Interviewer: What surface does the binder cover on this SpoIIAA-like protein from the PVC group?

The target sequence is MLEHTLDAQRGVLYLTPHGPLAAEDFQRVAAEVDPLIADHDLNGLMIAADKFPGWSDFAALSTHLRFVREHHKHIRRVAIVSDDSLLSTLPSVASHFVAAEVKHFPSADRAEADAWLQAAG

The starting minibinder is SEIERKVNQLGFFITSPADDVDLDEFEDLYDKYKEENEDGGVSEKEIMLKVLKEIISDYYEKHPDDVEEFLKKINQ

This is the structural model for those sequences.
Amino acid sequence: MLEHTLDAQRGVLYLTPHGPLAAEDFQRVAAEVDPLIADHDLNGLMIAADKFPGWSDFAALSTHLRFVREHHKHIRRVAIVSDDSLLSTLPSVASHFVAAEVKHFPSADRAEADAWLQAAG
Amino acid sequence: SEIERKVNQLGFFITSPADDVDLDEFEDLYDKYKEENEDGGVSEKEIMLKVLKEIISDYYEKHPDDVEEFLKKINQ
Repeated sequence: MLEHTLDAQRGVLYLTPHGPLAAEDFQRVAAEVDPLIADHDLNGLMIAADKFPGWSDFAALSTHLRFVREHHKHIRRVAIVSDDSLLSTLPSVASHFVAAEVKHFPSADRAEADAWLQAAG
Repeated sequence: SEIERKVNQLGFFITSPADDVDLDEFEDLYDKYKEENEDGGVSEKEIMLKVLKEIISDYYEKHPDDVEEFLKKINQ
């Protein structure tokens, strides 16, 4: 279960998992964001989670891989807002593979993360 | 559970190098192991873990430093 909110004017997508991810979660996000990124890149992506939610099944994981493959080059910055130990490692792992700049913020620093996603440089 | 934890760790890793993952192989391995375990007793997460271990082993042959770095971080 993945909650999403798109601020199209600022070009920032906000994602909040509430339980194990499903393939349909990524399909809904892609349907909303794909028309926008067809013209220009997404300015920022925030992933805010208390814990890494996991995947409900294999289809969810496979769809997640396809989502990253199709979108990572179209996102300027990714903020990981979490106190979870696994999620805090994401910037160091992802920075070697994706074009986006990836940064971790403690849950208390959500406002700082939001400002960073919107900053010009 | 321990199996779920390992699925989360390995799946989390492999979503980062998504451009380098052979998705057809990934899906074919899942279909193979699902069929081999049709009679039950093996959970979805156990099948996922087996697939992830094979895919990461193949990735390791191409990118050993990336996998070693990830393993260090998850063993802290």

Designer: A largely hydrophobic one. One target helix presents Phe58, Leu61 and Leu65, with Arg66 and Arg69 alongside. Another helical stretch offers Leu86, Leu90, Val93 and Phe97, and a loop adds Phe52 and Trp55. None of these binders has been made or assayed, so structures and outcomes alike are computed.

Interviewer: After Y30F/E44K, does the binder hold the target more or less avidly?

Designer: Less avidly, the predictions say. The binder's Phe30 rests against target Phe58 as Tyr30 does. But its Glu44 lies against target Asp57 and hydrogen-bonds to the Phe58 backbone, whereas Lys44 finds no lasting partner. Lysine cannot accept a hydrogen bond, which may explain the loss, though neither swap is isolated. The start remains the incumbent, the best design so far.

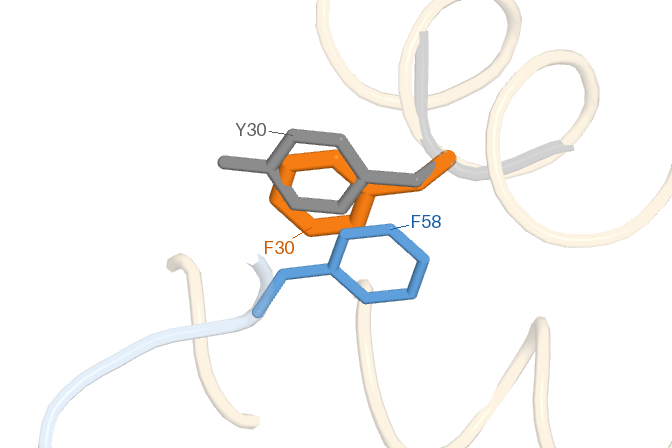
Y30F beside target Phe58, with the old side chain gray, the new one orange and target residues blue. These views use one predicted model apiece and draw its polar contacts as dashes; the text counts only contacts that most of the models share.

Interviewer: What would you expect from V7I/F12Y/Y30L/E44F?

Designer: Much weaker predicted binding, with no reliable placement on the target. In the incumbent, binder Phe12 sits among target Phe52, Leu86, Leu87 and Leu90, an oily setting for a tyrosine hydroxyl. Phenylalanine at 44 also cannot make glutamate's hydrogen bond. Either could matter, as could the other swaps.

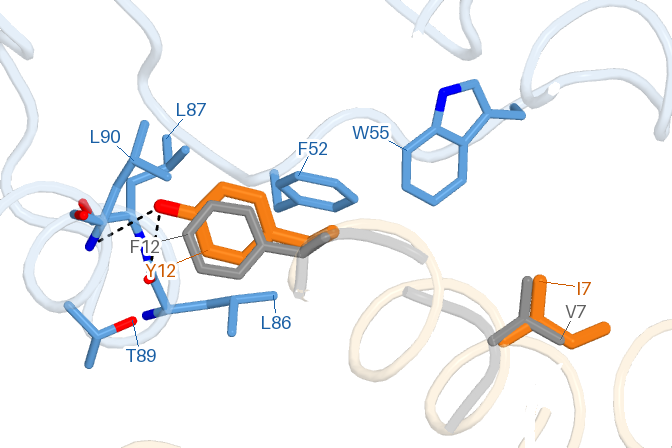
F12Y and V7I with target Phe52, Trp55, Leu86, Leu87, Thr89 and Leu90.

Interviewer: Is F26H a stronger binder than the incumbent?

Designer: No, it is predicted to be far weaker. Phe26, on the binder's second helix, nestles against target Phe58, Leu61, Ser62 and Leu65, while histidine only grazes Phe58. The smaller, more polar ring probably serves this hydrophobic patch poorly. A new salt bridge from binder Asp24 to target Arg66 doesn't compensate.

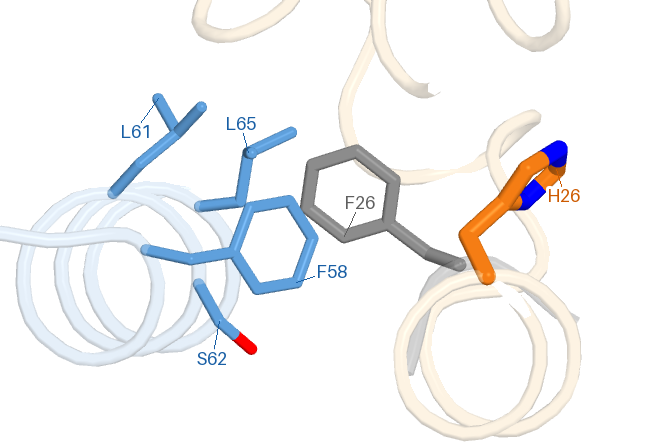
F26H with target Phe58, Leu61, Ser62 and Leu65.

Interviewer: Is Q9F/V21A a weaker or stronger partner?

Designer: Weaker, as modelled. The binder's Phe9 leans on target Leu86, which Gln9 only brushes, but its loop residue 21 loses a backbone hydrogen bond to target Arg69. Alanine has the same backbone atoms as valine, so the loop may sit differently. The contacts don't settle which swap is responsible.

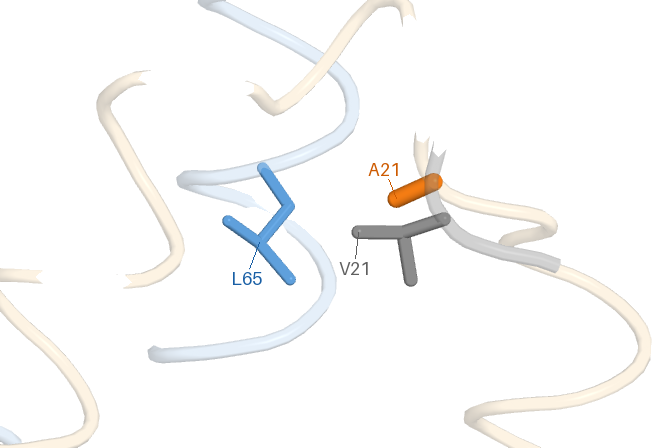
V21A near target Leu65.

Interviewer: Is binding better after D66I/E69D, or not?

Designer: Predicted to be better, yes. On the binder's fourth helix, Asp66 meets target Phe97, while Ile66 reaches both Phe97 and His96. A hydrocarbon side chain plausibly suits those rings better than a charge does. Binder residue 69 goes from marginal contact to nothing persistent. Both swaps enter the new incumbent.

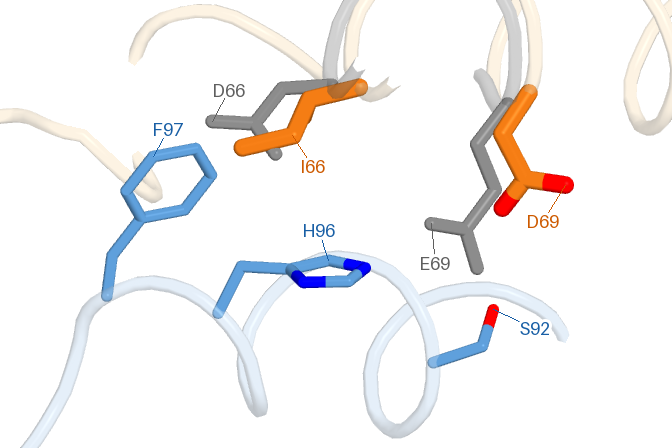
D66I and E69D with target Ser92, His96 and Phe97.

Interviewer: After F13V/L23W, is binding more or less avid?

Designer: Far less avid in the prediction, which finds no trustworthy arrangement for the complex. The incumbent's Phe13 touches target Val93, and its Leu23 fits against target Leu65, Arg66 and Arg69. Tryptophan may be too bulky there, or valine too short and too poor a helix former at 13.

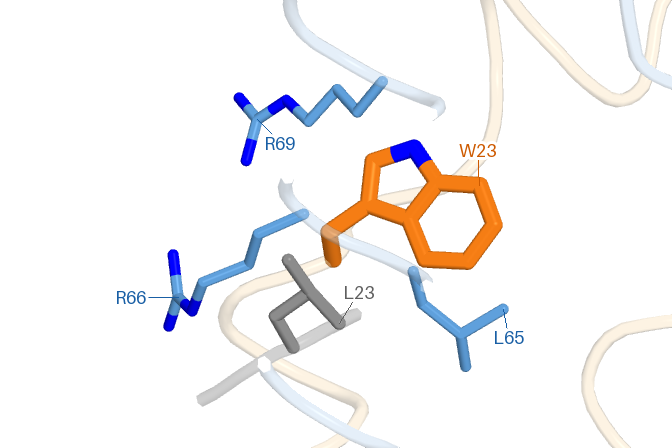
L23W with target Leu65, Arg66 and Arg69.

Interviewer: What should I expect of G11A/A18Y?

Designer: Expect much weaker binding. Binder Ala11 gains contact with target Trp55 and Leu61. However, Ala18 tucks against target Leu65, Val68 and Arg69, whereas Tyr18 leaves that niche for Phe97. The binder's Asp19 also loses its hydrogen bond to target His72. I infer that the niche has little room, though added bulk at 11 could contribute.

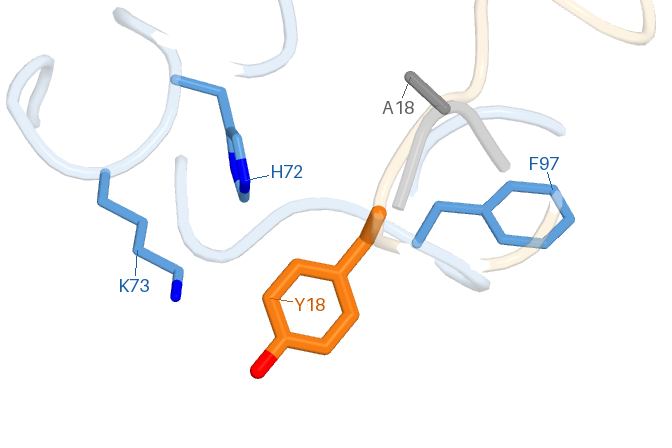
A18Y with target His72, Lys73 and Phe97, the old binder overlaid on the new pose.

Interviewer: Does Q9A/E44Q bind more strongly than the incumbent?

Designer: No, the two are predicted to be about equivalent. Binder residue 9 still just skims target Leu86. Gln44 keeps glutamate's contact with target Asp57 and its hydrogen bond to the Phe58 backbone, suggesting that hydrogen bonding matters more here than charge. The incumbent stays.

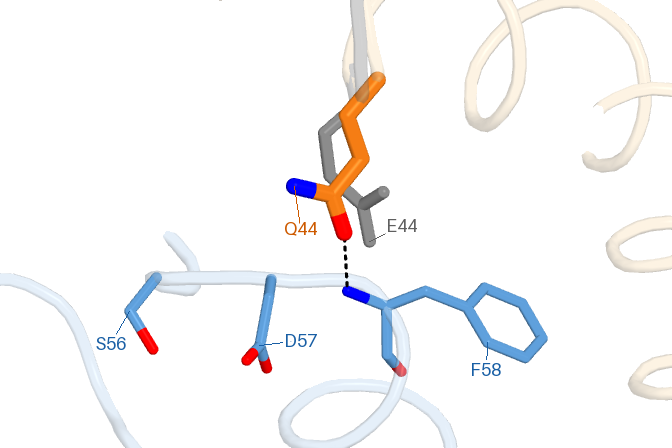
E44Q with target Ser56, Asp57 and Phe58.

Interviewer: Does N8I/S16A make a weaker or stronger partner?

Designer: Weaker, it appears from the model, and the binder settles differently. Its residue 8 moves from target Phe52 to Trp55, and residue 16 from Val93 and Phe97 to Leu65, Val68 and Arg69. Binder Phe12 loses Phe52, Leu86 and Leu87, which may be the real cost. Why these swaps move the binder isn't clear.

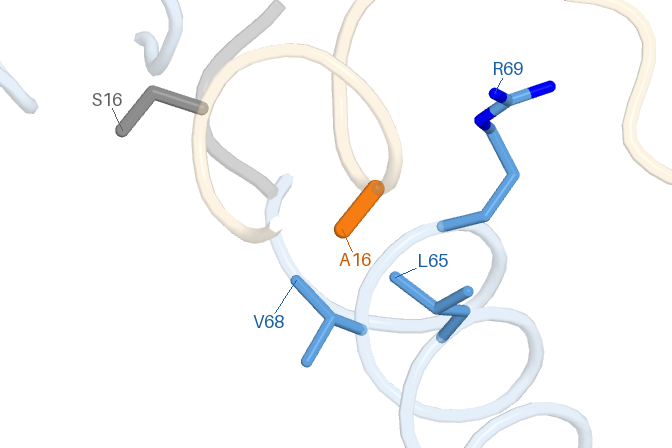
S16A with target Leu65, Val68 and Arg69, the old binder overlaid on the new pose.

Interviewer: Is binding better after G11V/F13M/L52E/K73R?

Designer: No, the computed binding is much worse, and the binder is displaced. Its Val11 has no stable contact, Met13 trades target Val93 for Trp55 and Leu65, and Arg73 moves from target Ser92 to Thr89. Binder Glu52 loses leucine's contact with target Leu61. A charge beside that hydrophobic residue is one suspect, and a branched side chain replacing Gly11 is another.

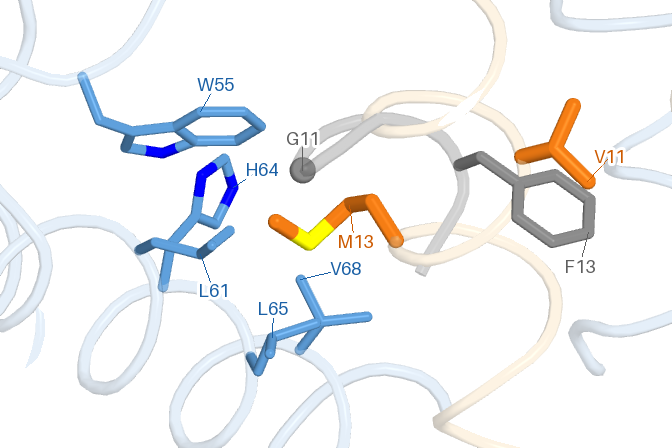
F13M and G11V with target Trp55, Leu61, His64, Leu65 and Val68, the old binder overlaid on the new pose.

Interviewer: With F13L/E27K, does it bind more or less avidly?

Designer: Apparently neither; predicted binding looks unchanged. Binder Leu13 still meets target Val93. Lys27 keeps target Phe58 but gives up glutamate's hydrogen bond to Ser62 and salt bridge with Arg66. Those links may be dispensable, or offset by new contacts such as binder His63 against target Phe97. Neither swap is kept.

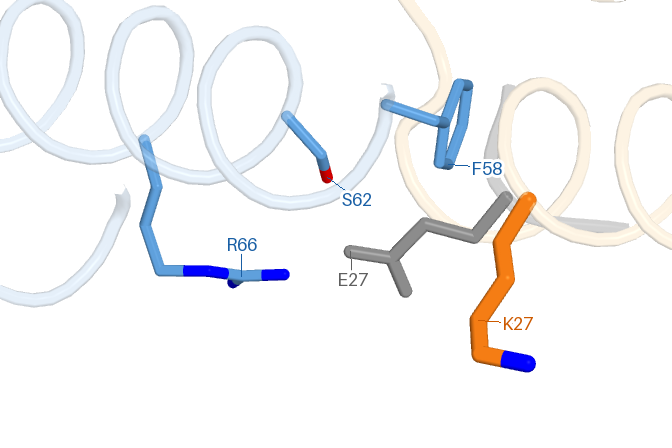
E27K with target Phe58, Ser62 and Arg66.

Interviewer: What would you expect with D69M/K73R?

Designer: Expect roughly unchanged binding. Binder Met69 reaches target Val93 and His96, while Arg73 adds contact with target Thr89 and a hydrogen bond to Ser92. Perhaps these flexible side chains pay for their contacts in lost freedom. The incumbent holds.

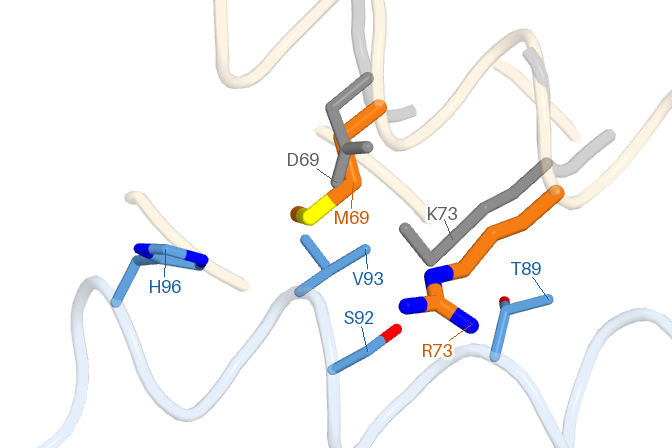
K73R and D69M with target Thr89, Ser92, Val93 and His96.

Interviewer: Is F12L stronger than the incumbent?

Designer: Yes, stronger in the predictions. Binder Leu12 keeps target Phe52 and Leu86, gives up Leu87 and Leu90, and gains Trp55. Binder Ser16 also reaches target Ala94. Leucine stays hydrophobic and may fit this pocket more comfortably than a rigid ring. The swap stands alone, so it earns the credit, and this design becomes the incumbent.

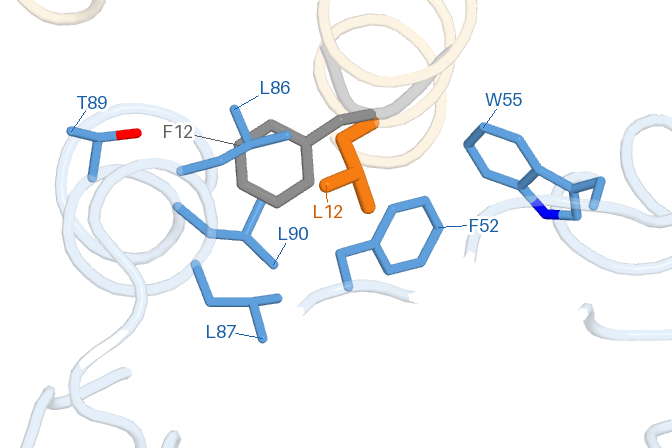
F12L with target Phe52, Trp55, Leu86, Leu87, Thr89 and Leu90.

Interviewer: Is S16M/P17V a weaker or stronger partner?

Designer: Stronger, by the modelling. Binder Met16 keeps target Val93 and Ala94 and exchanges Phe97 for Leu90, plausibly filling hydrophobic space that serine cannot. Val17 touches target Phe97 as proline does, while restoring a backbone amide hydrogen to the first helix. Binder Leu12 now reaches Leu90 too. Either swap may help, and both carry forward.

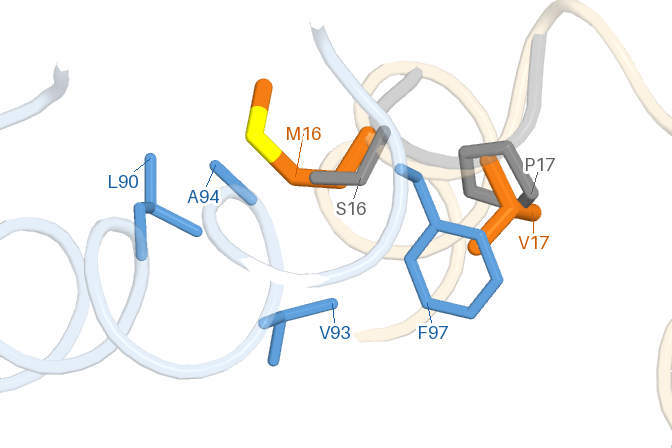
S16M and P17V with target Leu90, Val93, Ala94 and Phe97.

Interviewer: Is binding better after F13Y/I14A/E27D/Y59H, or not?

Designer: Better, the predictions say. Each binder position keeps its target partners: Tyr13 has Val93, Ala14 has Leu65, His59 has Phe97, and Asp27 has Phe58, Ser62 and Arg66. Target Arg66 gains a salt bridge with binder Asp24 and a backbone hydrogen bond with Leu23, although binder Val21 loses its bond to target Arg69. Shorter side chains may let the helices seat more closely, but no swap can be singled out. All four join the incumbent.

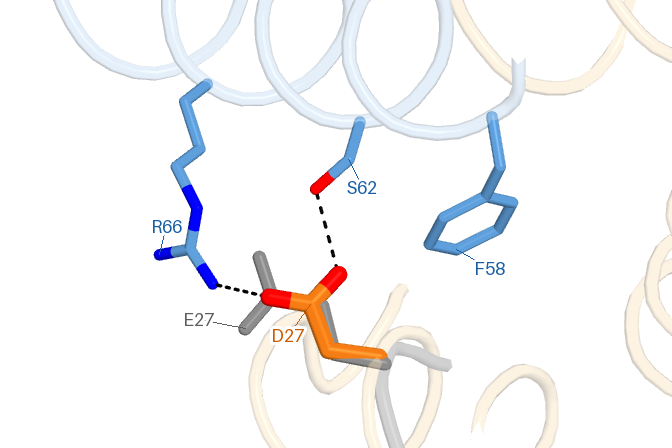
E27D with target Phe58, Ser62 and Arg66.

Interviewer: After D69A, does the binder hold on more or less avidly?

Designer: Neither, it seems; modelled binding is about the same. Binder Asp69 only grazes target Ser92, and alanine has no regular partner, so there is probably little to lose. Asp69 stays.

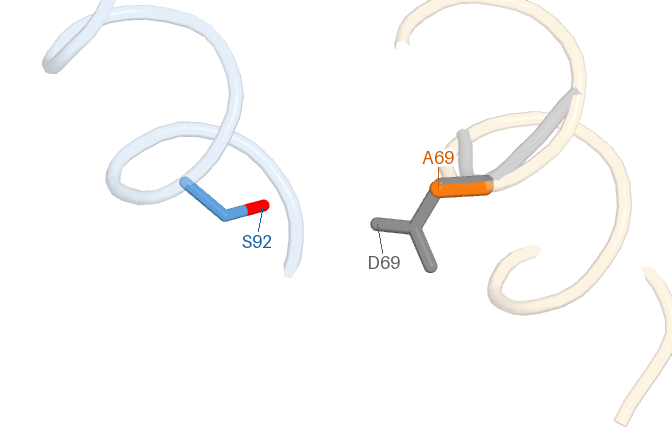
D69A near target Ser92.

Interviewer: Which design is best overall?

Designer: The one combining D66I/E69D, F12L, S16M/P17V and F13Y/I14A/E27D/Y59H. It is predicted to bind far better than the start, with a confidently modelled interface.

Its sequence is SEIERKVNQLGLYATMVADDVDLDEFDDLYDKYKEENEDGGVSEKEIMLKVLKEIISDHYEKHPDIVEDFLKKINQ

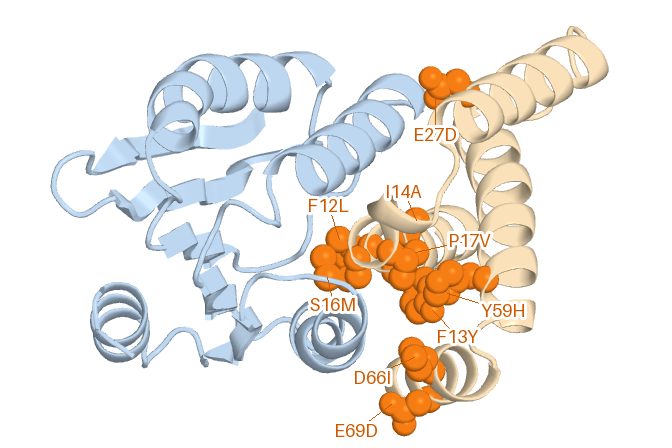
The final complex, with the target pale blue, the binder pale orange and side chains that differ from the start as orange spheres.

Interviewer: So what does this target want from a binder?

Designer: The predictions favor well-fitted hydrophobic side chains. The clearest cases are the binder's Phe26 against target Phe58, Leu61 and Leu65, and its Leu12 among target Phe52, Trp55 and Leu86. Grouped swaps also support Met16 by target Leu90 and Val93, and Val17 and Ile66 by Phe97. Less directly, they favor keeping binder residues 11 and 18 small, leucine at 23 and 52, and a hydrogen-bond acceptor at 44.

They disfavor histidine at 26, and cast suspicion on bulky rings at 18 or 23, tyrosine at 12 and charge at 52. Binder position 69 looks tolerant, and salt bridges to target Arg66 appear in winning and losing designs alike. Extra contacts at the edge seem a poor trade for disturbing the hydrophobic center.